User: The target is a ferredoxin subunit from Actinomycetes.

Target sequence: MRTKIADIADLDAADGKMRVRFDQYDILITRIDGAVHAIDNRCSHAGIPLHKGRVRKCVVTCPSHLAKFDVRDGSIVRGPVEGHPDNVEPQEVFPVDLEDGAIYADLPEKVSSRWT

Starting binder sequence: GISSVDARKVERMIKRKLRAYELGVDVEIDPEDNTVYVELLKLRGSMTENMSDEEVERLARRIVEEVERESGERFARVDVEIYTEN

The predicted pose of the binder on its target:
């Protein structure tokens, strides 16, 4: 379902990183080098909001146990720090398109996160 | 710049020393800007739980300096980010 999730101007005002939450969705939106991406904001490891972590070179760090994900495709860059549960999965990606200054995401009825 | 093999060796040296303080540790060296990125997690119930972020950062910078001396590598910047385990 194609849904407006944000305005580009608001994302840019937030230095290219913002959280949007409504209904069953909790979304991390990023803009890096002009490209906009949207992934599930709930860290697959422990459900901690990813927007609270640092984004650097398209990689977000989960602030709970330092797992890292590529914001472009949700892939795992690295698992949590040594000594913690290793149950990390790729983050769900929501394809986006831009129209008339707005960001639209293709949102599934059910998200894959177990932390809803 | 530093080779990928030497960068991983230095990363392991920094990680080992910092883990001795009961921290969760990730270290990444970026050869493009000659920066070492240090991300630290203050673990619940550990000796670092009640340390301030400033105290942990000073510890991290001291450890990086020690490894620079031991390895012969020098970094233009040390970037430290500190998290607390919930």
């Amino acid at each position: 379902m194609r849904t407006k999730i944000a305005d580009i101007a608001d994302l840019d005002a937030a230095d290219g990183k913002m959280r949007v939450r409504f209904d069953q969705y909790d979304i991390l939106i990023t803009r890096i080098d002009g490209a906009v991406h949207a992934i599930d904001n709930r860290c697959s490891h422990a459900g901690i909001p990813l927007h609270k972590g640092r984004v650097r070179k398209c990689v977000v760090t989960c602030p709970s146990h330092l797992a890292k994900f590529d914001v472009r495709d949700g892939s795992i860059v690295r698992g949590p720090v040594e000594g913690h549960p290793d149950n990390v999965e790729p983050q769900e990606v929501f394809p986006v398109d831009l129209e008339d200054g707005a960001i639209y995401a293709d949102l599934p009825e059910k998200v894959s996160s177990r932390w809803t | 710049g530093i080779s990928s093999v030497d960068a991983r060796k230095v990363e392991r040296m920094i990680k080992r020393k910092l883990r001795a303080y009961e921290l969760g540790v990730d270290v990444e060296i970026d050869p493009e800007d000659n920066t070492v990125y240090v991300e630290l997690l203050k673990l619940r119930g550990s000796m670092t739980e009640n340390m301030s972020d400033e105290e942990v950062e000073r510890l991290a910078r001291r450890i990086v300096e020690e490894v620079e001396r031991e390895s012969g590598e020098r970094f233009a910047r040390v970037d430290v980010e500190i998290y607390t385990e919930n």

All structures and binding effects here are model predictions, and experiments might show something different.

What happens when the binder takes V25R and Y83I?

Model: The predicted effect is strongly negative. Tyr83, on the binder's third strand, rests against the target's Pro63 and Leu66 and hydrogen-bonds to the backbone of Arg54, while first-strand Val25 only grazes the target's Val81. Isoleucine lacks tyrosine's ring and hydroxyl, and arginine adds a bulky charge. Either could matter, but the variant cannot be placed reliably enough to tell.

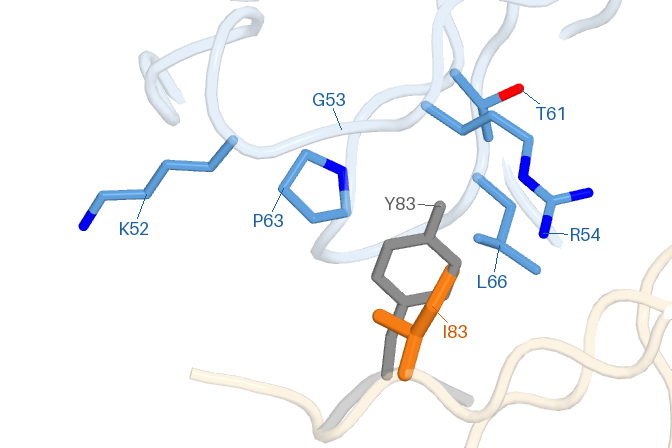
Y83I near the target's Arg54, Pro63 and Leu66, with the old side chain gray, the new one orange and target residues blue. Throughout, dashed lines are the polar contacts of just the one model drawn; the text counts only contacts that most of the models share.

User: What about E39D with N86Q?

Model: This is a predicted gain, and the variant becomes the working design. On the second strand, the shorter Asp39 keeps glutamate's salt bridges to the target's Arg54 and Lys68, trading a hydrogen bond to Thr61 for contact with Leu66. The longer, terminal Gln86 settles against the target's Ile48, which asparagine hardly reaches. The binder's Tyr37 and Asp79 also engage Arg54 more, suggesting a closer fit that neither substitution can claim alone.

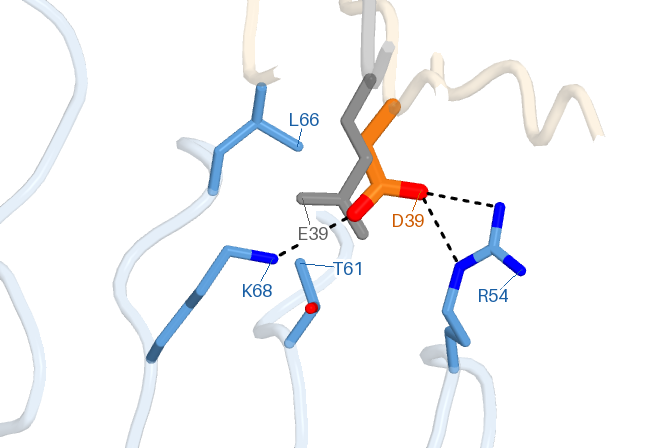
E39D among the target's Arg54, Thr61, Leu66 and Lys68.

User: How do Y37N and D79E compare with that design?

Model: They are predicted to be deleterious. Second-strand Tyr37 lies against the target's Arg54 and Arg56, whereas the smaller asparagine reaches only Arg56. On the third strand, Glu79 gives up aspartate's salt bridge and backbone hydrogen bond to Arg54. Both substitutions loosen the hold on one arginine, which may explain the loss.

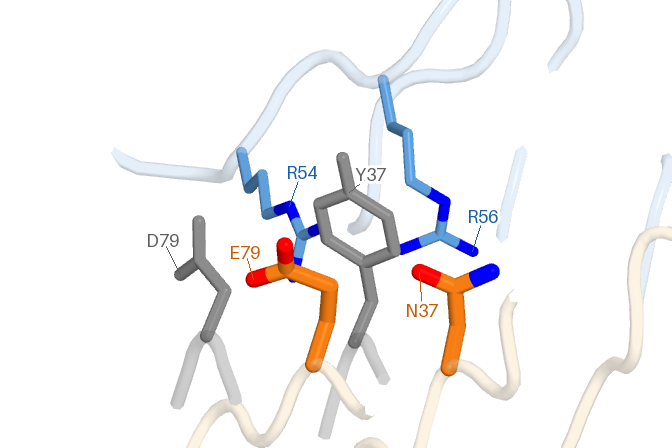
Y37N and D79E beside the target's Arg54 and Arg56.

User: And D33E together with E85F?

Model: The predicted effect is negative. Binder loop position 33 makes no lasting contact with either acid. Glu85, in the binder's tail, touches the target's His65 and His84 and hydrogen-bonds to His84. Phenylalanine touches both but cannot form that bond, and the binder's Leu41 loses His65, so position 85 is the likelier cause.

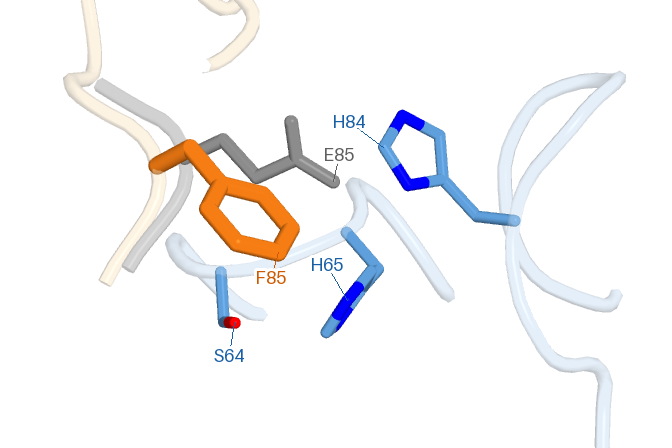
E85F near the target's His65 and His84.

User: What does pairing L41F with D79E do?

Model: It brings a large predicted loss. Second-strand Phe41 meets the same target residues as leucine, Ser64, His65 and Leu66, but the binder's Glu85 slips off His65, perhaps crowded by the ring. Glu79 again loses aspartate's bonds to the target's Arg54, so the two effects cannot be separated.

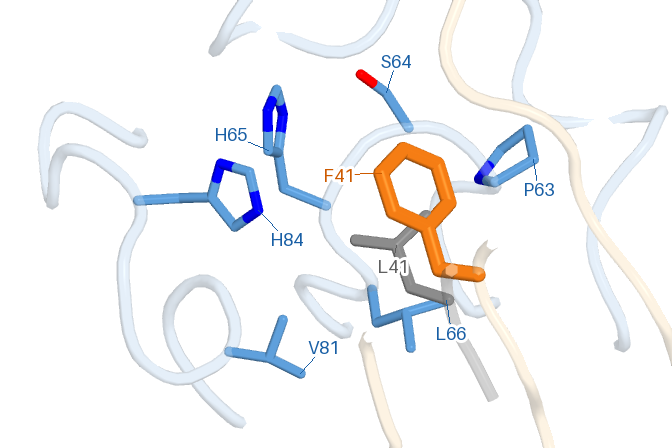
L41F beside the target's Ser64, His65 and Leu66.

User: Suppose the substitutions are V80E and Y83D.

Model: The pair is predicted to be highly deleterious, with no dependable binding geometry to inspect. Third-strand Val80 only brushes the target's Arg54, but Tyr83 covers Gly53, Pro63 and Leu66. A small, charged aspartate plausibly suits that largely nonpolar patch poorly, though Glu80 might also disturb the binder's strand.

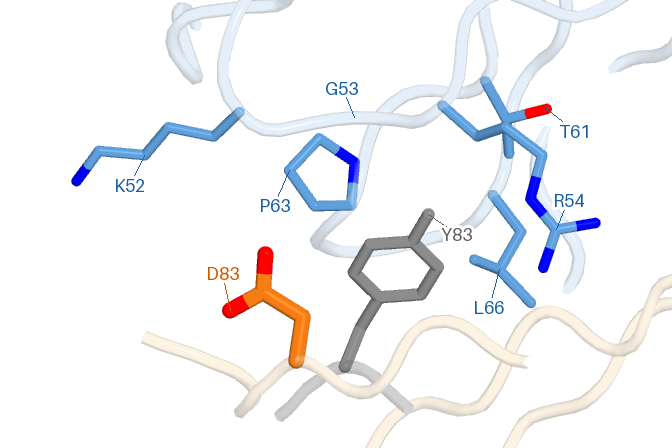
Y83D near the target's Gly53, Arg54, Pro63 and Leu66.

User: How does a variant with Y37R and L43F fare?

Model: The predicted effect is strongly negative. Arg37 puts a positive charge near the target's Arg56 and Lys68, where tyrosine is neutral. The binder's Glu28 and Asp30 lose their salt bridges to Arg56, and Asp39 loses its bridge to Arg54, which points to repulsion. Binder loop residue 43 only skims the target with either side chain.

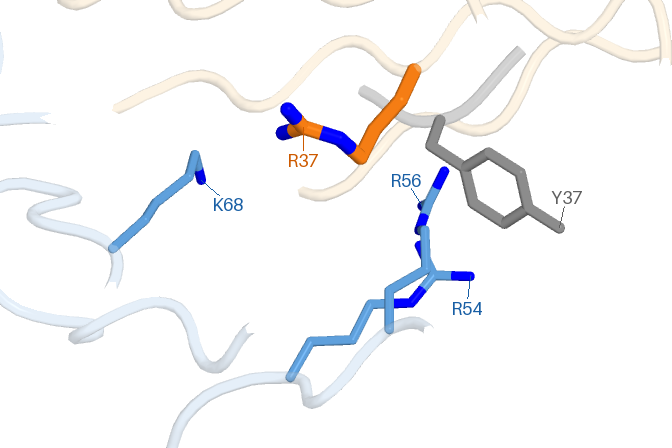
Y37R among the target's Arg54, Arg56 and Lys68.

User: What comes of V38L and Y83M?

Model: A large loss is predicted. Met83 keeps tyrosine's contacts with the target's Pro63 and Leu66, but not its contact with Gly53 or its hydrogen bond to the Arg54 backbone. Second-strand Leu38 gains a backbone hydrogen bond to Arg54, which valine scarcely meets, while neighboring Tyr37 loses that arginine. Hydrophobicity alone may be insufficient at 83, although Leu38 could share responsibility.

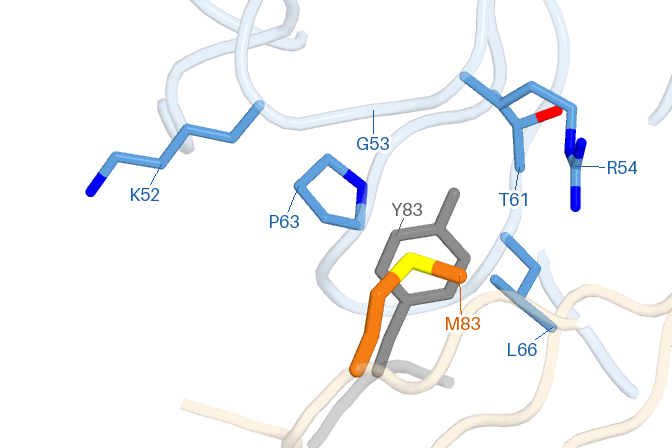
Y83M near the target's Gly53, Arg54, Pro63 and Leu66.

User: What about V80W with E81R on the third strand?

Model: The predicted effect is positive, and both substitutions enter the working design. Trp80, like valine, has little contact with the target's Arg54. Arg81 lies along Arg54 as glutamate does and adds a hydrogen bond to the target's Gly53 backbone, despite the nearby positive charges of Lys17 and Arg54. The target's Lys68 also switches its salt bridge from the binder's Asp39 to Glu28. Arginine's reach may help, but the contacts do not fully explain the gain.

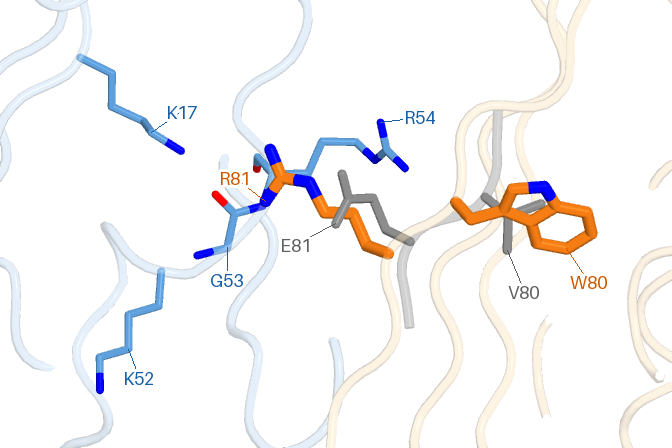
E81R and V80W near the target's Lys17, Gly53 and Arg54.

User: What does E85Y do on its own?

Model: It gives a predicted loss. Glu85 hydrogen-bonds to the target's His65 and His84, whereas tyrosine leaves both and only grazes Ser64. As the sole substitution, it supports the idea that these histidines favor a carboxylate over an aromatic ring.

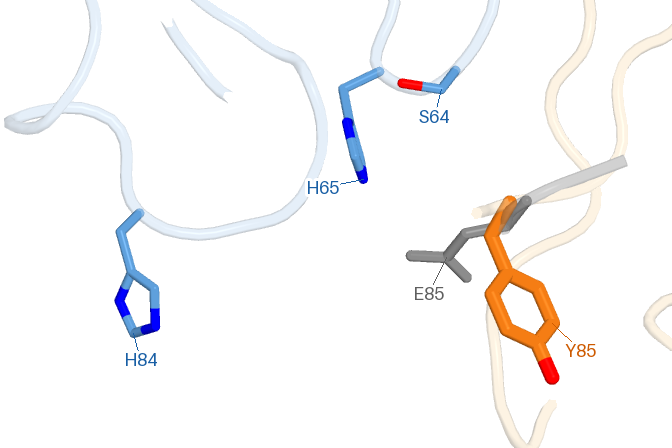
E85Y near the target's Ser64, His65 and His84.

User: And R81H alone?

Model: That substitution is predicted to be deleterious. His81 touches and hydrogen-bonds to the target's Arg54 and avoids the close positive charges, yet it loses arginine's bond to Gly53. The salt bridge from the binder's Glu28 to the target's Lys68 also goes. Arginine's length seems to be worth its electrostatic cost here.

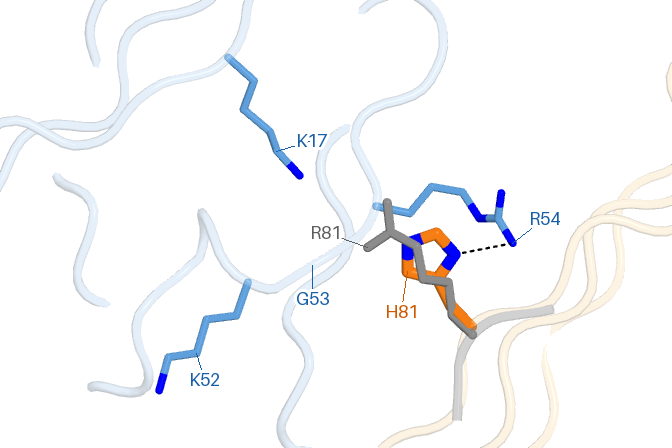
R81H near the target's Lys17, Gly53 and Arg54.

User: How do D30Q and Y37Q work out?

Model: The predicted loss is large. First-strand Asp30 forms salt bridges with the target's Arg56 and Lys57, while neutral glutamine only touches and hydrogen-bonds to Arg56. Gln37 keeps tyrosine's contacts and also bonds to Arg56, but the binder's Glu28 loses its bridge there. Neutral hydrogen bonds appear to be poor replacements for charge pairing on this basic loop.

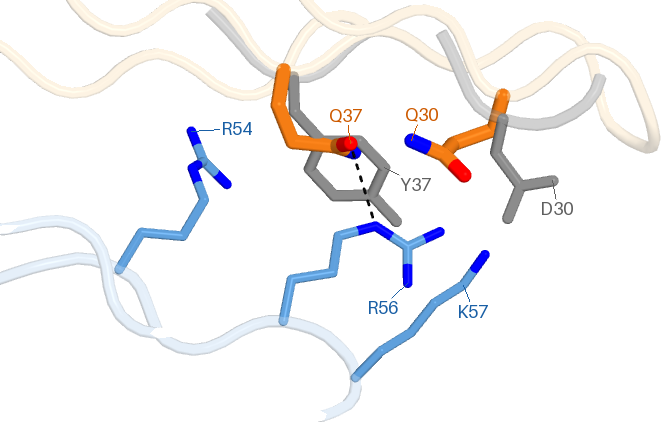
D30Q and Y37Q near the target's Arg54, Arg56 and Lys57.

User: What if Y37L accompanies D79E?

Model: The predicted effect is strongly negative. Leu37 still touches the target's Arg54 and Arg56, and this time Glu79 retains aspartate's bonds to Arg54. Arg56 merely exchanges a salt bridge with the binder's Glu28 for one with Asp33. These contacts leave the size of the loss unexplained, though tyrosine's flat ring may suit arginines better than leucine does.

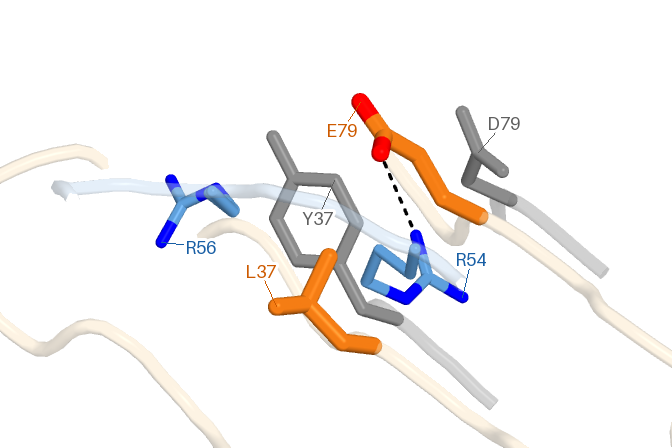
Y37L and D79E beside the target's Arg54 and Arg56.

User: What is the effect of V25A and D26S?

Model: They are predicted to be about neutral and are not carried forward. Ala25, like valine, sits at the fringe of the target's Leu66 and Val81. First-strand Ser26 replaces aspartate's salt bridges to the target's Lys68 and Arg78 with a hydrogen bond to Lys68. New contacts elsewhere, including the binder's Leu41 against Leu66, may compensate.

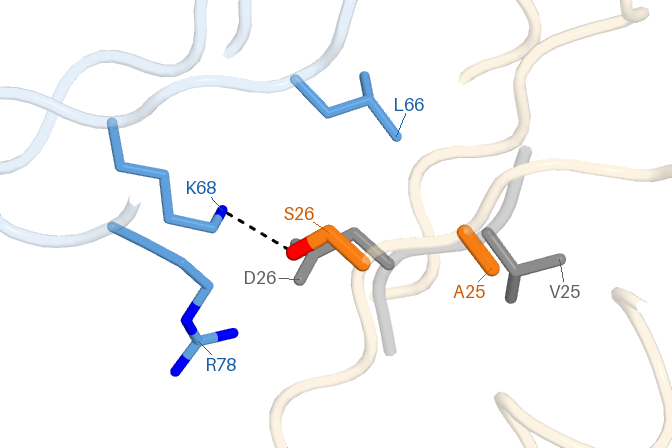
V25A and D26S near the target's Leu66, Lys68 and Arg78.

User: How does L41V do by itself?

Model: It is predicted to be beneficial and joins the working design. Leucine here touches the target's Ser64 and His65, whereas valine touches Ser64 and Leu66. The binder's Gln86 gains a backbone hydrogen bond to Ser64, although Asp39 and Tyr83 leave Leu66 and Arg81 loses its bond to Gly53. The smaller side chain may let the tail approach this target loop more closely.

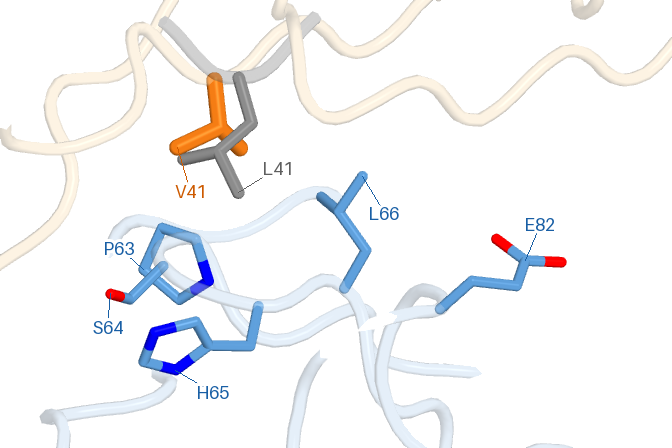
L41V beside the target's Ser64, His65 and Leu66.

User: What happens with D26S and E85L?

Model: The result is a predicted loss. Ser26 again trades aspartate's salt bridges for a hydrogen bond to the target's Lys68. Leu85 touches the target's His65 and His84 without glutamate's hydrogen bonds, and the binder's Gln86 loses its bond to Ser64. Since D26S is tolerated alongside V25A, Leu85 is the stronger suspect.

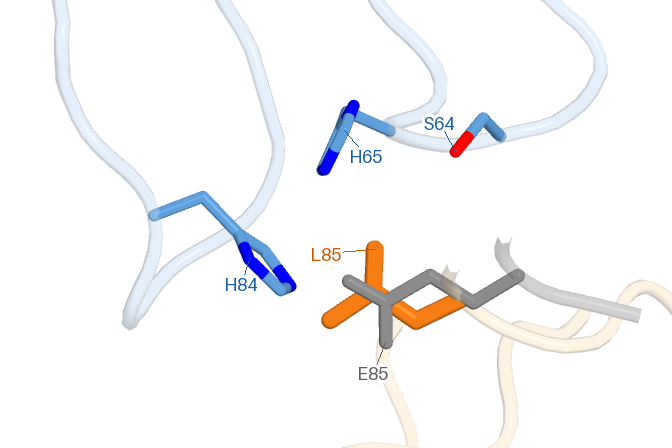
E85L near the target's Ser64, His65 and His84.

User: And K15E combined with L43F?

Model: The predicted effect is essentially neutral, so the working design stands. Position 15, on the binder's first helix, has no persistent target contact with either charge. Phe43 reaches the target's Val81 and His84 more fully than leucine, but the binder's Arg19 loses its salt bridge to the target's Glu82. These changes may cancel.

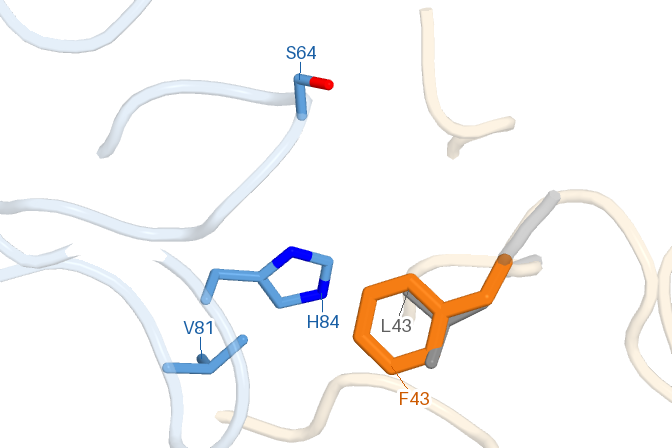
L43F near the target's Ser64, Val81 and His84.

User: What about R81E with E85L?

Model: Together they are predicted to be highly deleterious. Glu81 removes a positive charge near the target's Lys17 and Arg54, but scarcely reaches Arg54, which arginine lies along. Leu85 leaves the target's histidines and only brushes Ser64, and the binder's Gln86 loses its bond to that serine. Both substitutions probably contribute.

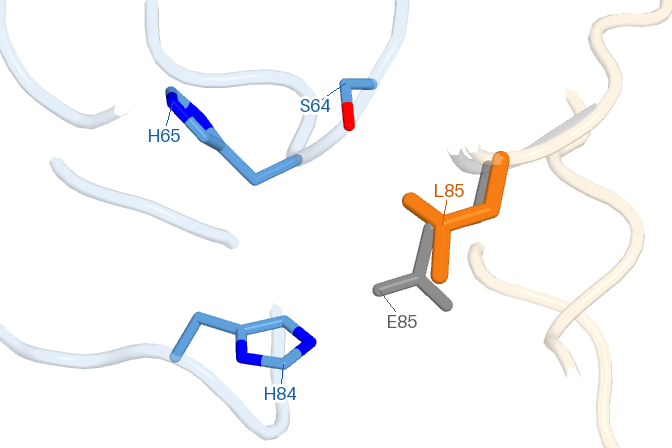
E85L beside the target's Ser64, His65 and His84.

User: Which design is best overall?

Model: The working design with E39D, L41V, V80W, E81R and N86Q. It shows a large predicted gain over the start, and its interface is modelled with confidence.

Final sequence: GISSVDARKVERMIKRKLRAYELGVDVEIDPEDNTVYVDLVKLRGSMTENMSDEEVERLARRIVEEVERESGERFARVDWRIYTEQ

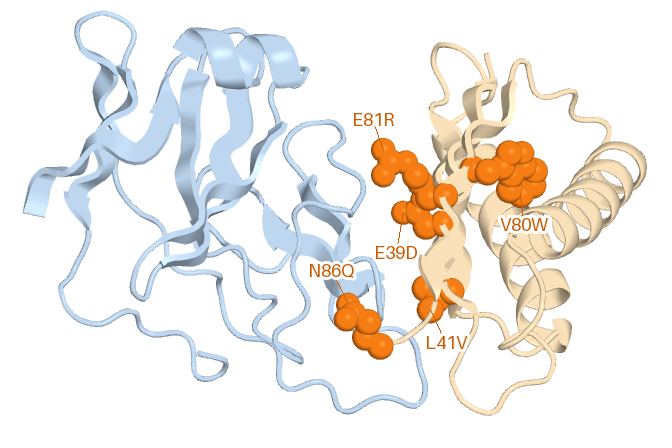
The final complex, with the target pale blue, the binder pale orange and side chains that differ from the start as orange spheres.

User: What does this target want from a binder?

Model: The predictions favor acidic strands facing its basic residues: the binder's Glu28 and Asp30 at the target's Arg56, and Asp39 and Asp79 at Arg54. The binder's Asp26 pairs with Lys68 and Arg78 but seems more replaceable. They also favor tyrosine at binder position 37, against both Arg54 and Arg56, and at 83, against Pro63, although the evidence for these tyrosines and acids comes from paired substitutions.

Single substitutions give firmer support for compact Val41 beside the target's Ser64 and Leu66, long Arg81 along Arg54 despite its charge, and Glu85 hydrogen-bonding to His65 and His84. The binder's Gln86 adds contacts with Ile48 and Ser64.

The predictions argue against positive charge at binder position 37, neutralizing 30, lengthening 79, replacing either tyrosine, adding bulk at 41, or placing aromatic or aliphatic side chains at 85.